# Side-chain swaps in a minibinder against ferredoxin

The target is a ferredoxin from Streptococcaceae.

Target sequence: MKVQILPEKCIACGLCQTLSPLFDYDDEGIVIFAQNADQRLLDVEAKSSTLAAVKACPTKALIVKDA

Starting minibinder: NLAKREVERNIEHMIELRKAVVKYGKEKGTSKEDLKVHRKYAREFMLVYLENEELGEYEIIIEAYREFLEKMLEYFEKVGDKDLVNIVRELMNQ

Predicted complex (target, then binder):
């Protein structure tokens, strides 16, 4: 599964970090990959927690691209 | 549905406010505290959004957006950030 981050759409709520350990946020509050902070596209396991975080984002700052 | 479209516009405005908080916080050296406060209230809005969006309860989400703006206004007035006070007031008058 590939997950893409669109930082320009993030509202900096921090909720994705609370839903999935894949995500963290930077010093501006913008979502990043916790283990790969410089990347905006990452190939990852299809965990239910990660899918929940993607679904929750109201601005579509997180996208699953494996569809 | 006019209420759903208003929710969508409100979320776009939240993106704009987040960008302004970053910009003015960097200029004034207040980024950490400003972003912490912003994240707290943006998360409170998001929890209401998630509970109500699937139910079509858009008026509740619109009220939560207004509460978010009121909290941010109160904070920026308290710390004296005139630029962000003006921005939040403009958003409230949409």

All structures and outcomes here are computed predictions, with no experiment to confirm them.

## 1. E54Y

Our calculations indicate that E54Y is neutral toward complex formation. Binder position 54 is on helix 2, and in this comparison neither glutamate nor tyrosine keeps a lasting contact with the target. An aromatic ring presumably gains little without a surface to lie against. The starting design remains the reference, the best design so far and the one on which the next variant is built.

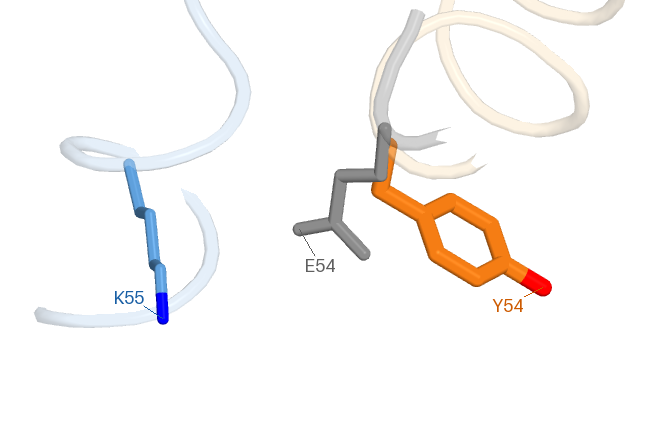
E54Y near target Lys55, with the old side chain gray, the new one orange and the target blue. Here and below, any dashes link polar atoms that lie close in one sampled model; only those that persist from model to model count as bonds in the text.

## 2. L47K

L47K is probably a neutral change, going by the prediction. Binder Leu47, on helix 2, rests against target Leu15. Lysine gives up that contact, and binder Leu50 also loses touch with the same leucine. These hydrophobic contacts appear dispensable here, and the reference is unchanged.

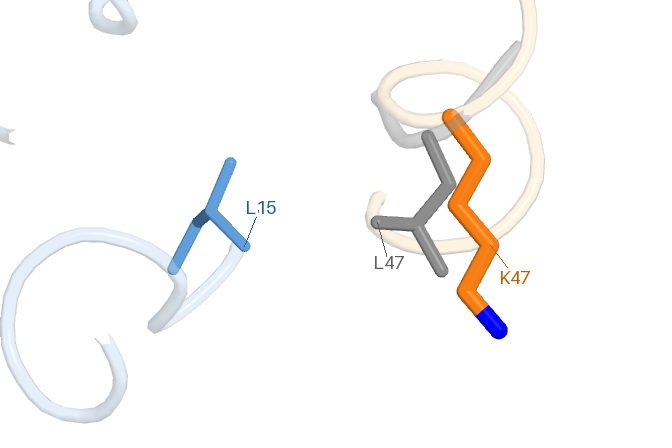
L47K beside target Leu15.

## 3. M46Y

Predicted affinity for the M46Y variant goes down. Binder Met46 reaches from helix 2 into a largely nonpolar patch formed by target Ile11, Cys13, Leu15 and Pro58. The tyrosine variant cannot be placed reliably on the target, so its contacts are unknown. A plausible reading is that a rigid ring with a polar tip is too bulky for a space that flexible methionine can fit. The swap is dropped.

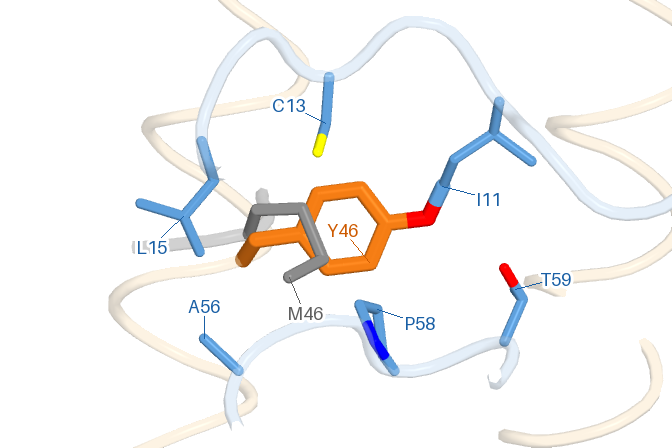
M46Y among target Ile11, Cys13, Leu15, Ala56, Pro58 and Thr59.

## 4. L2S

No effect on affinity is expected from L2S. Binder position 2 lies at the beginning of helix 1, away from the target, and neither leucine nor serine engages it. Making this spot polar seems irrelevant to the interface, so the reference keeps leucine.

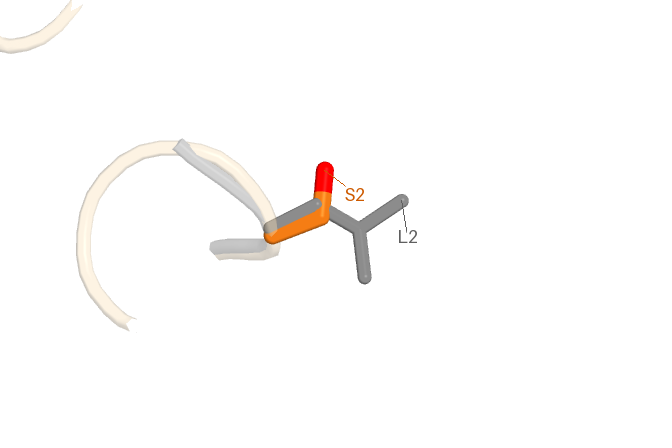
L2S, with no target residue near enough to draw.

## 5. Y49L

The calculations show Y49L neither favoring nor disfavoring the complex. Binder Tyr49, on helix 2, lies against target Pro58, and leucine does the same. Aromatic rings often pair well with proline, but the ring and its hydroxyl appear to add nothing special here. The reference retains tyrosine.

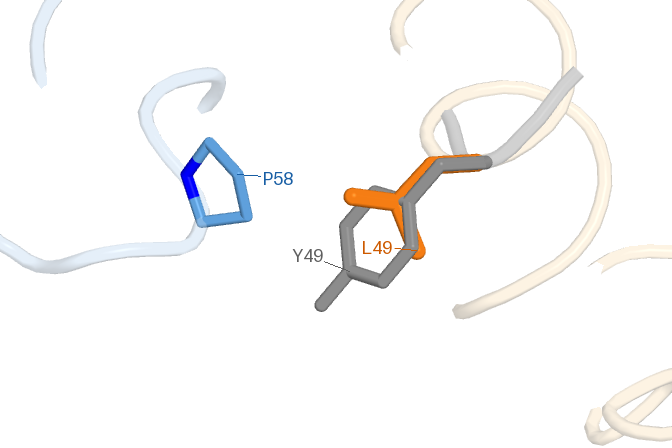
Y49L next to target Pro58.

## 6. H38I

H38I is predicted to make a worse binder. Binder His38, on helix 2, only grazes target Ile11 and Ala12, and the isoleucine variant yields no trustworthy bound arrangement, so the contacts do not explain the loss. Isoleucine branches close to the backbone and its side chain cannot hydrogen bond, either of which might suit this spot poorly. Histidine stays.

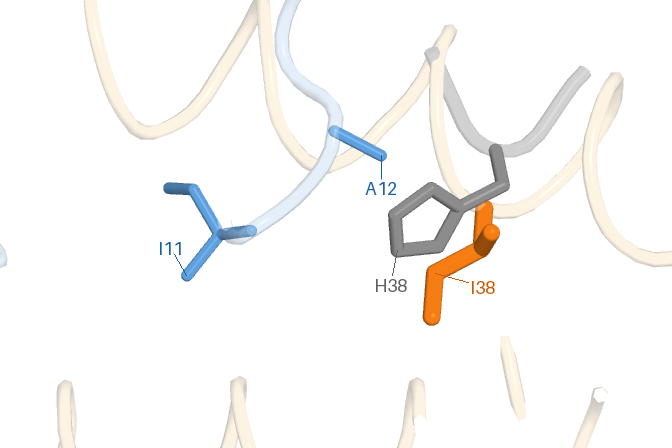
H38I with target Ile11 and Ala12.

## 7. R43M

Predicted affinity goes up with R43M. Binder Arg43, on helix 2, only brushes target Cys13, Leu15 and Thr18, whereas methionine settles against target Gly14 and Leu15. An uncharged, flexible chain likely suits this nonpolar surface better. Elsewhere, binder Arg18 gains a hydrogen bond to the backbone of target Glu8, while binder Arg39 loses its packing against target Cys13. This variant becomes the reference.

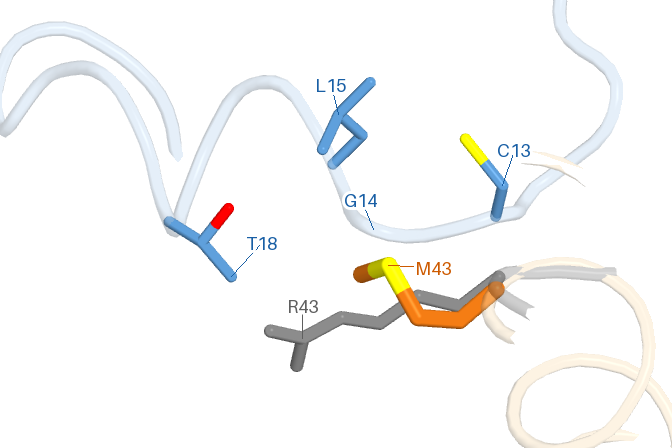
R43M facing target Cys13, Gly14, Leu15 and Thr18.

## 8. I11L

The expected effect of I11L on affinity is strongly beneficial. Binder position 11, on helix 1, meets target Pro58 and Thr59 both before and after the swap, so its partners alone do not account for so large a gain. Leucine branches farther from the backbone and generally favors helices more than isoleucine does, which may improve the fit or steady the helix. I11L is carried forward.

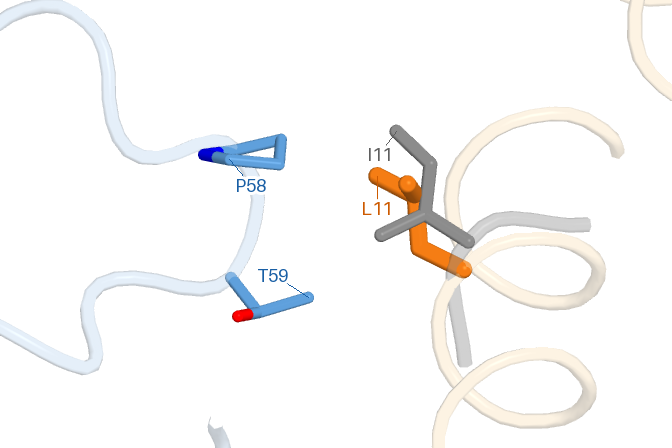
I11L against target Pro58 and Thr59.

## 9. S31L

Our calculations indicate that S31L favors complex formation. Binder Ser31, on helix 2, has no persistent target partner, and leucine only skims target Asp27. That is a thin explanation for the gain. Binder His38 now packs against target Ala12, however, so the benefit may be indirect, perhaps through how the helix is seated. The swap joins the reference.

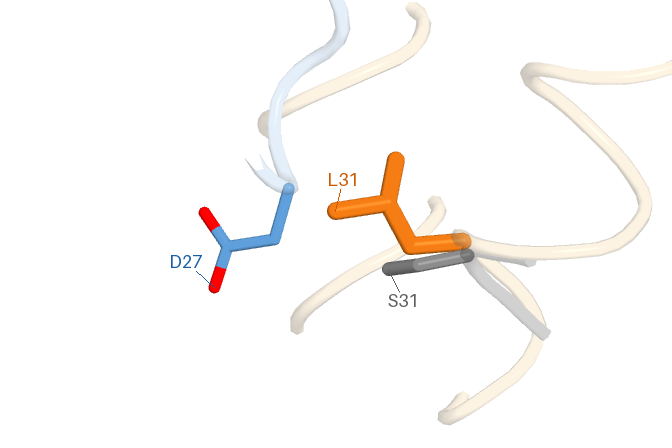
S31L near target Asp27.

## 10. R18H, A42S and M46A

Together, R18H, A42S and M46A probably make a better binder, according to the prediction. On helix 1, binder Arg18 hydrogen bonds to the backbone of target Pro7, Glu8 and Cys10 and lies against target Ile11, Ala12 and Ile30. The shorter histidine keeps the packing with Ala12 and Ile30 and bonds instead to the backbone of target Glu28.

On helix 2, binder Ser42 touches target Cys13 just as alanine does. Binder Ala46 contacts target Cys13 and Leu15, giving up methionine's reach to target Ile11 and Pro58. Nearby, binder Met43 adds target Cys13 and Thr18, and binder Leu47 takes over from Leu50 against target Leu15.

A smaller residue at 46 may let helix 2 sit more snugly, which would fit the poor result with tyrosine, but no single swap can be credited. All three enter the reference.

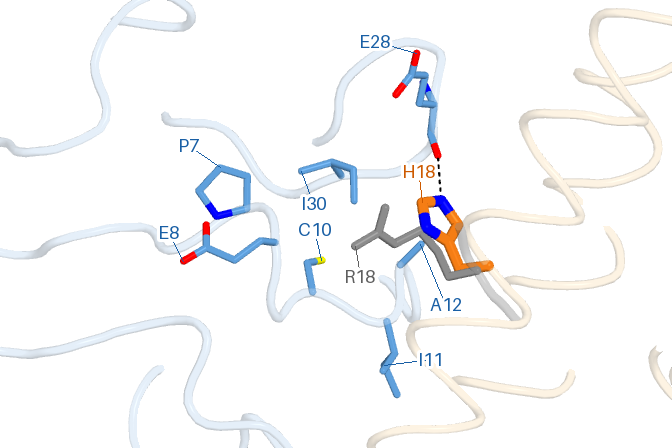
R18H with target Pro7, Glu8, Cys10, Ile11, Ala12, Glu28 and Ile30.

## 11. V22Y, L47F and L50V

Predicted affinity for the variant with V22Y, L47F and L50V falls sharply. Each position keeps its partner: binder 22 on helix 1 meets target Glu28, while binder 47 and 50 on helix 2 meet target Leu15 and Ala56, respectively.

The losses lie elsewhere. Binder Lys26 loses its packing and salt bridge with target Glu28, and binder His38 leaves target Ala12. The larger rings may shift the helices out of position, though their effects cannot be separated from shortening residue 50. None of these swaps is kept.

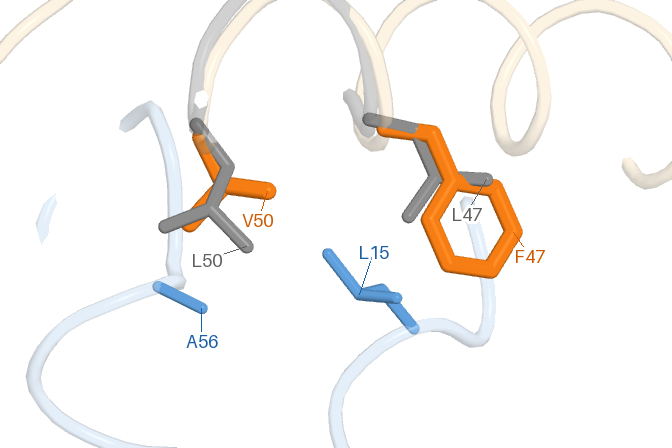
L50V and L47F with target Leu15 and Ala56.

## 12. L11Y, H18F and L35S

The computed effect of L11Y, H18F and L35S on affinity is strongly detrimental. Binder Tyr11 retains target Thr59 but loses Pro58. Binder Phe18 lies against target Ile11, Ala12 and Ile30, but its ring cannot make histidine's hydrogen bond to target Glu28. On helix 2, serine at 35 gives up leucine's contact with that same glutamate.

Binder Lys26 also stops packing against target Glu28, binder His38 parts from target Ala12, and binder Arg39 loses its hydrogen bond to target Tyr25. A looser hold around the glutamate plausibly contributes, though no swap is isolated. The reference stands.

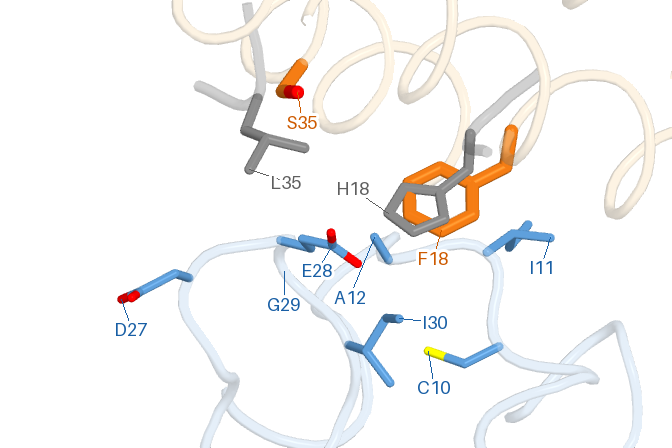
H18F and L35S with target Cys10 to Ala12 and Asp27 to Ile30.

## 13. Y49S

By our calculations, Y49S is neutral toward complex formation. Serine hardly reaches target Pro58, against which binder Tyr49 rests, and binder Ile15 loses contact with target Thr59. Taken with Y49L, this suggests that position 49 contributes little despite touching the target. The swap is not adopted.

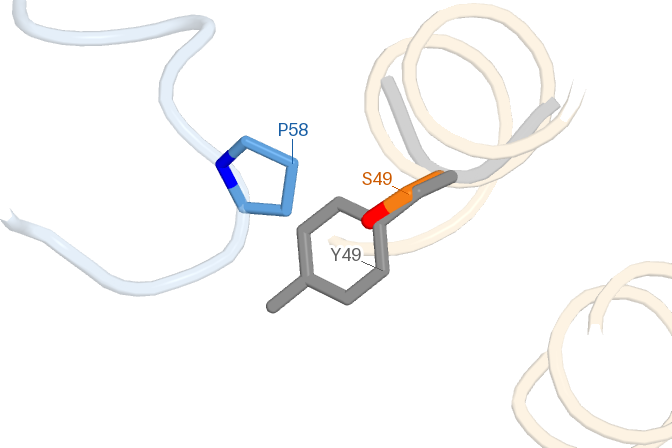
Y49S beside target Pro58.

## 14. H38Y

H38Y comes out of the prediction as a probably neutral change. Binder His38 contacts target Ala12, and tyrosine keeps this while adding packing against target Ile11 and a hydrogen bond to its backbone. Meanwhile, binder Ile15 loses target Thr59. The new contacts may merely offset that loss or the cost of taking polar groups out of water. Since a large ring fits here, bulk alone is unlikely to explain H38I. The reference keeps histidine.

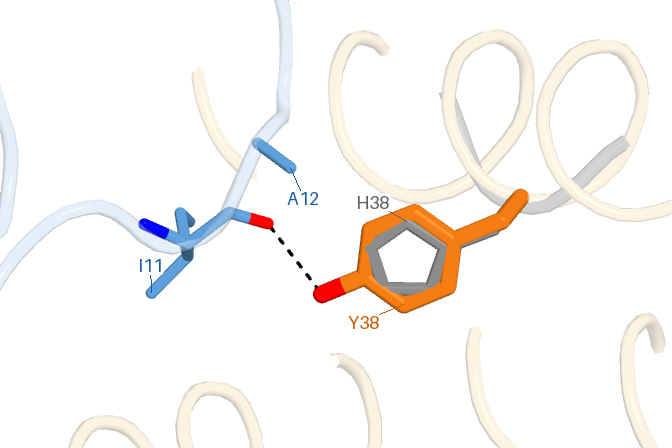
H38Y with target Ile11 and Ala12.

## 15. H18M, H38I and A46M

Predicted affinity drops steeply with H18M, H38I and A46M. Binder Met18 touches target Ile11, giving up histidine's packing with target Ala12 and Ile30 and its bond to the Glu28 backbone. Binder Ile38 loses target Ala12, and binder Met46 keeps target Leu15 but not Cys13.

Although binder Leu50 regains target Leu15, binder Leu11, Val22 and Arg39 lose interactions with target Thr59, Glu28 and Tyr25, respectively. Such scattered losses suggest that the whole binder shifts. H38I is unfavorable alone in an earlier background, but its share here is unknown. The variant is set aside.

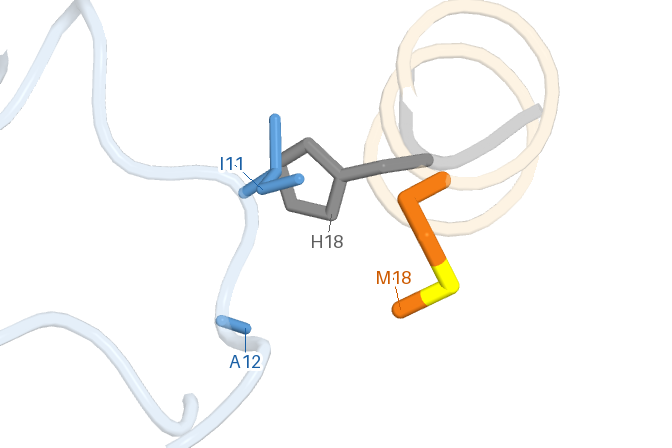
H18M near target Ile11 and Ala12, with the old binder superimposed on the new pose.

## 16. K19R, H38Q and S42A

No net effect on affinity is expected from K19R, H38Q and S42A. Binder Lys19, on helix 1, has no stable partner, whereas arginine hydrogen bonds to the backbone of target Glu8. Binder Gln38 trades histidine's packing for hydrogen bonds to the backbone of target Ile11 and Ala12. Binder position 42 touches target Cys13 with either residue. The added bonds may simply replace bonds to water, or the swaps may offset one another. The reference is unchanged.

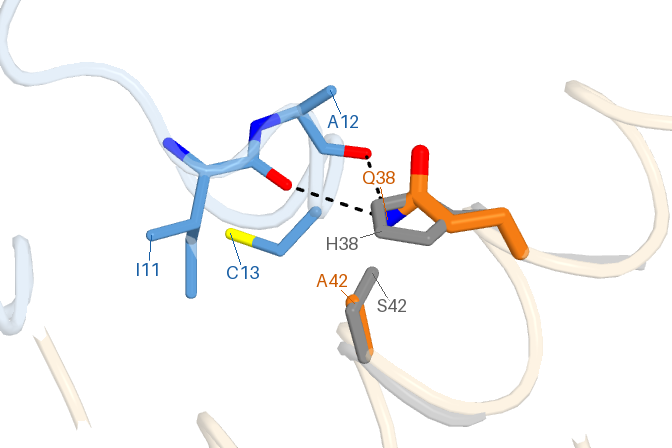
S42A and H38Q with target Ile11, Ala12 and Cys13.

## What the target asks of a binder

The best design overall is variant 10, which carries I11L, R18H, S31L, A42S, R43M and M46A. It is predicted to bind far better than the start, with a confidently modelled interface.

Final sequence: NLAKREVERNLEHMIELHKAVVKYGKEKGTLKEDLKVHRKYSMEFALVYLENEELGEYEIIIEAYREFLEKMLEYFEKVGDKDLVNIVRELMNQ

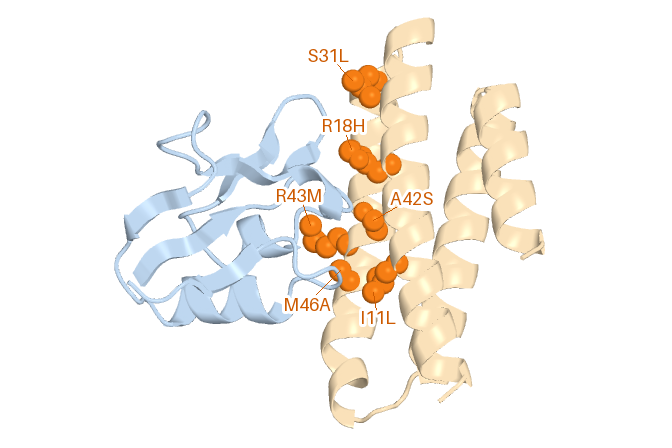
The whole final complex, with the target pale blue, the binder pale orange and side chains that differ from the start as orange spheres.

The predictions favor well-fitted nonpolar side chains at two binder positions: leucine at 11, against target Pro58 and Thr59, and methionine at 43, over target Cys13 to Leu15 and Thr18. Leucine at 31 also helps, perhaps indirectly. Histidine at 18 and small residues at 42 and 46 are favored as a set, with the histidine linking target Ala12, Glu28 and Ile30 and the small residues facing target Cys13.

The predictions also favor keeping binder Val22, Lys26 and Leu35 around target Glu28, and binder Arg39 on target Tyr25. Every sharply worse variant disturbs some of these contacts, though each combines several swaps.

At binder position 38, side chains that can hydrogen bond are tolerated. Isoleucine there and tyrosine at 46 are best avoided, and new bulky rings at 11, 18, 22 and 47 deserve caution, having appeared only in strongly disfavored combinations. The swaps tried at 2, 49 and 54 make little difference, and extra hydrogen bonds to the target's backbone do not by themselves raise predicted affinity.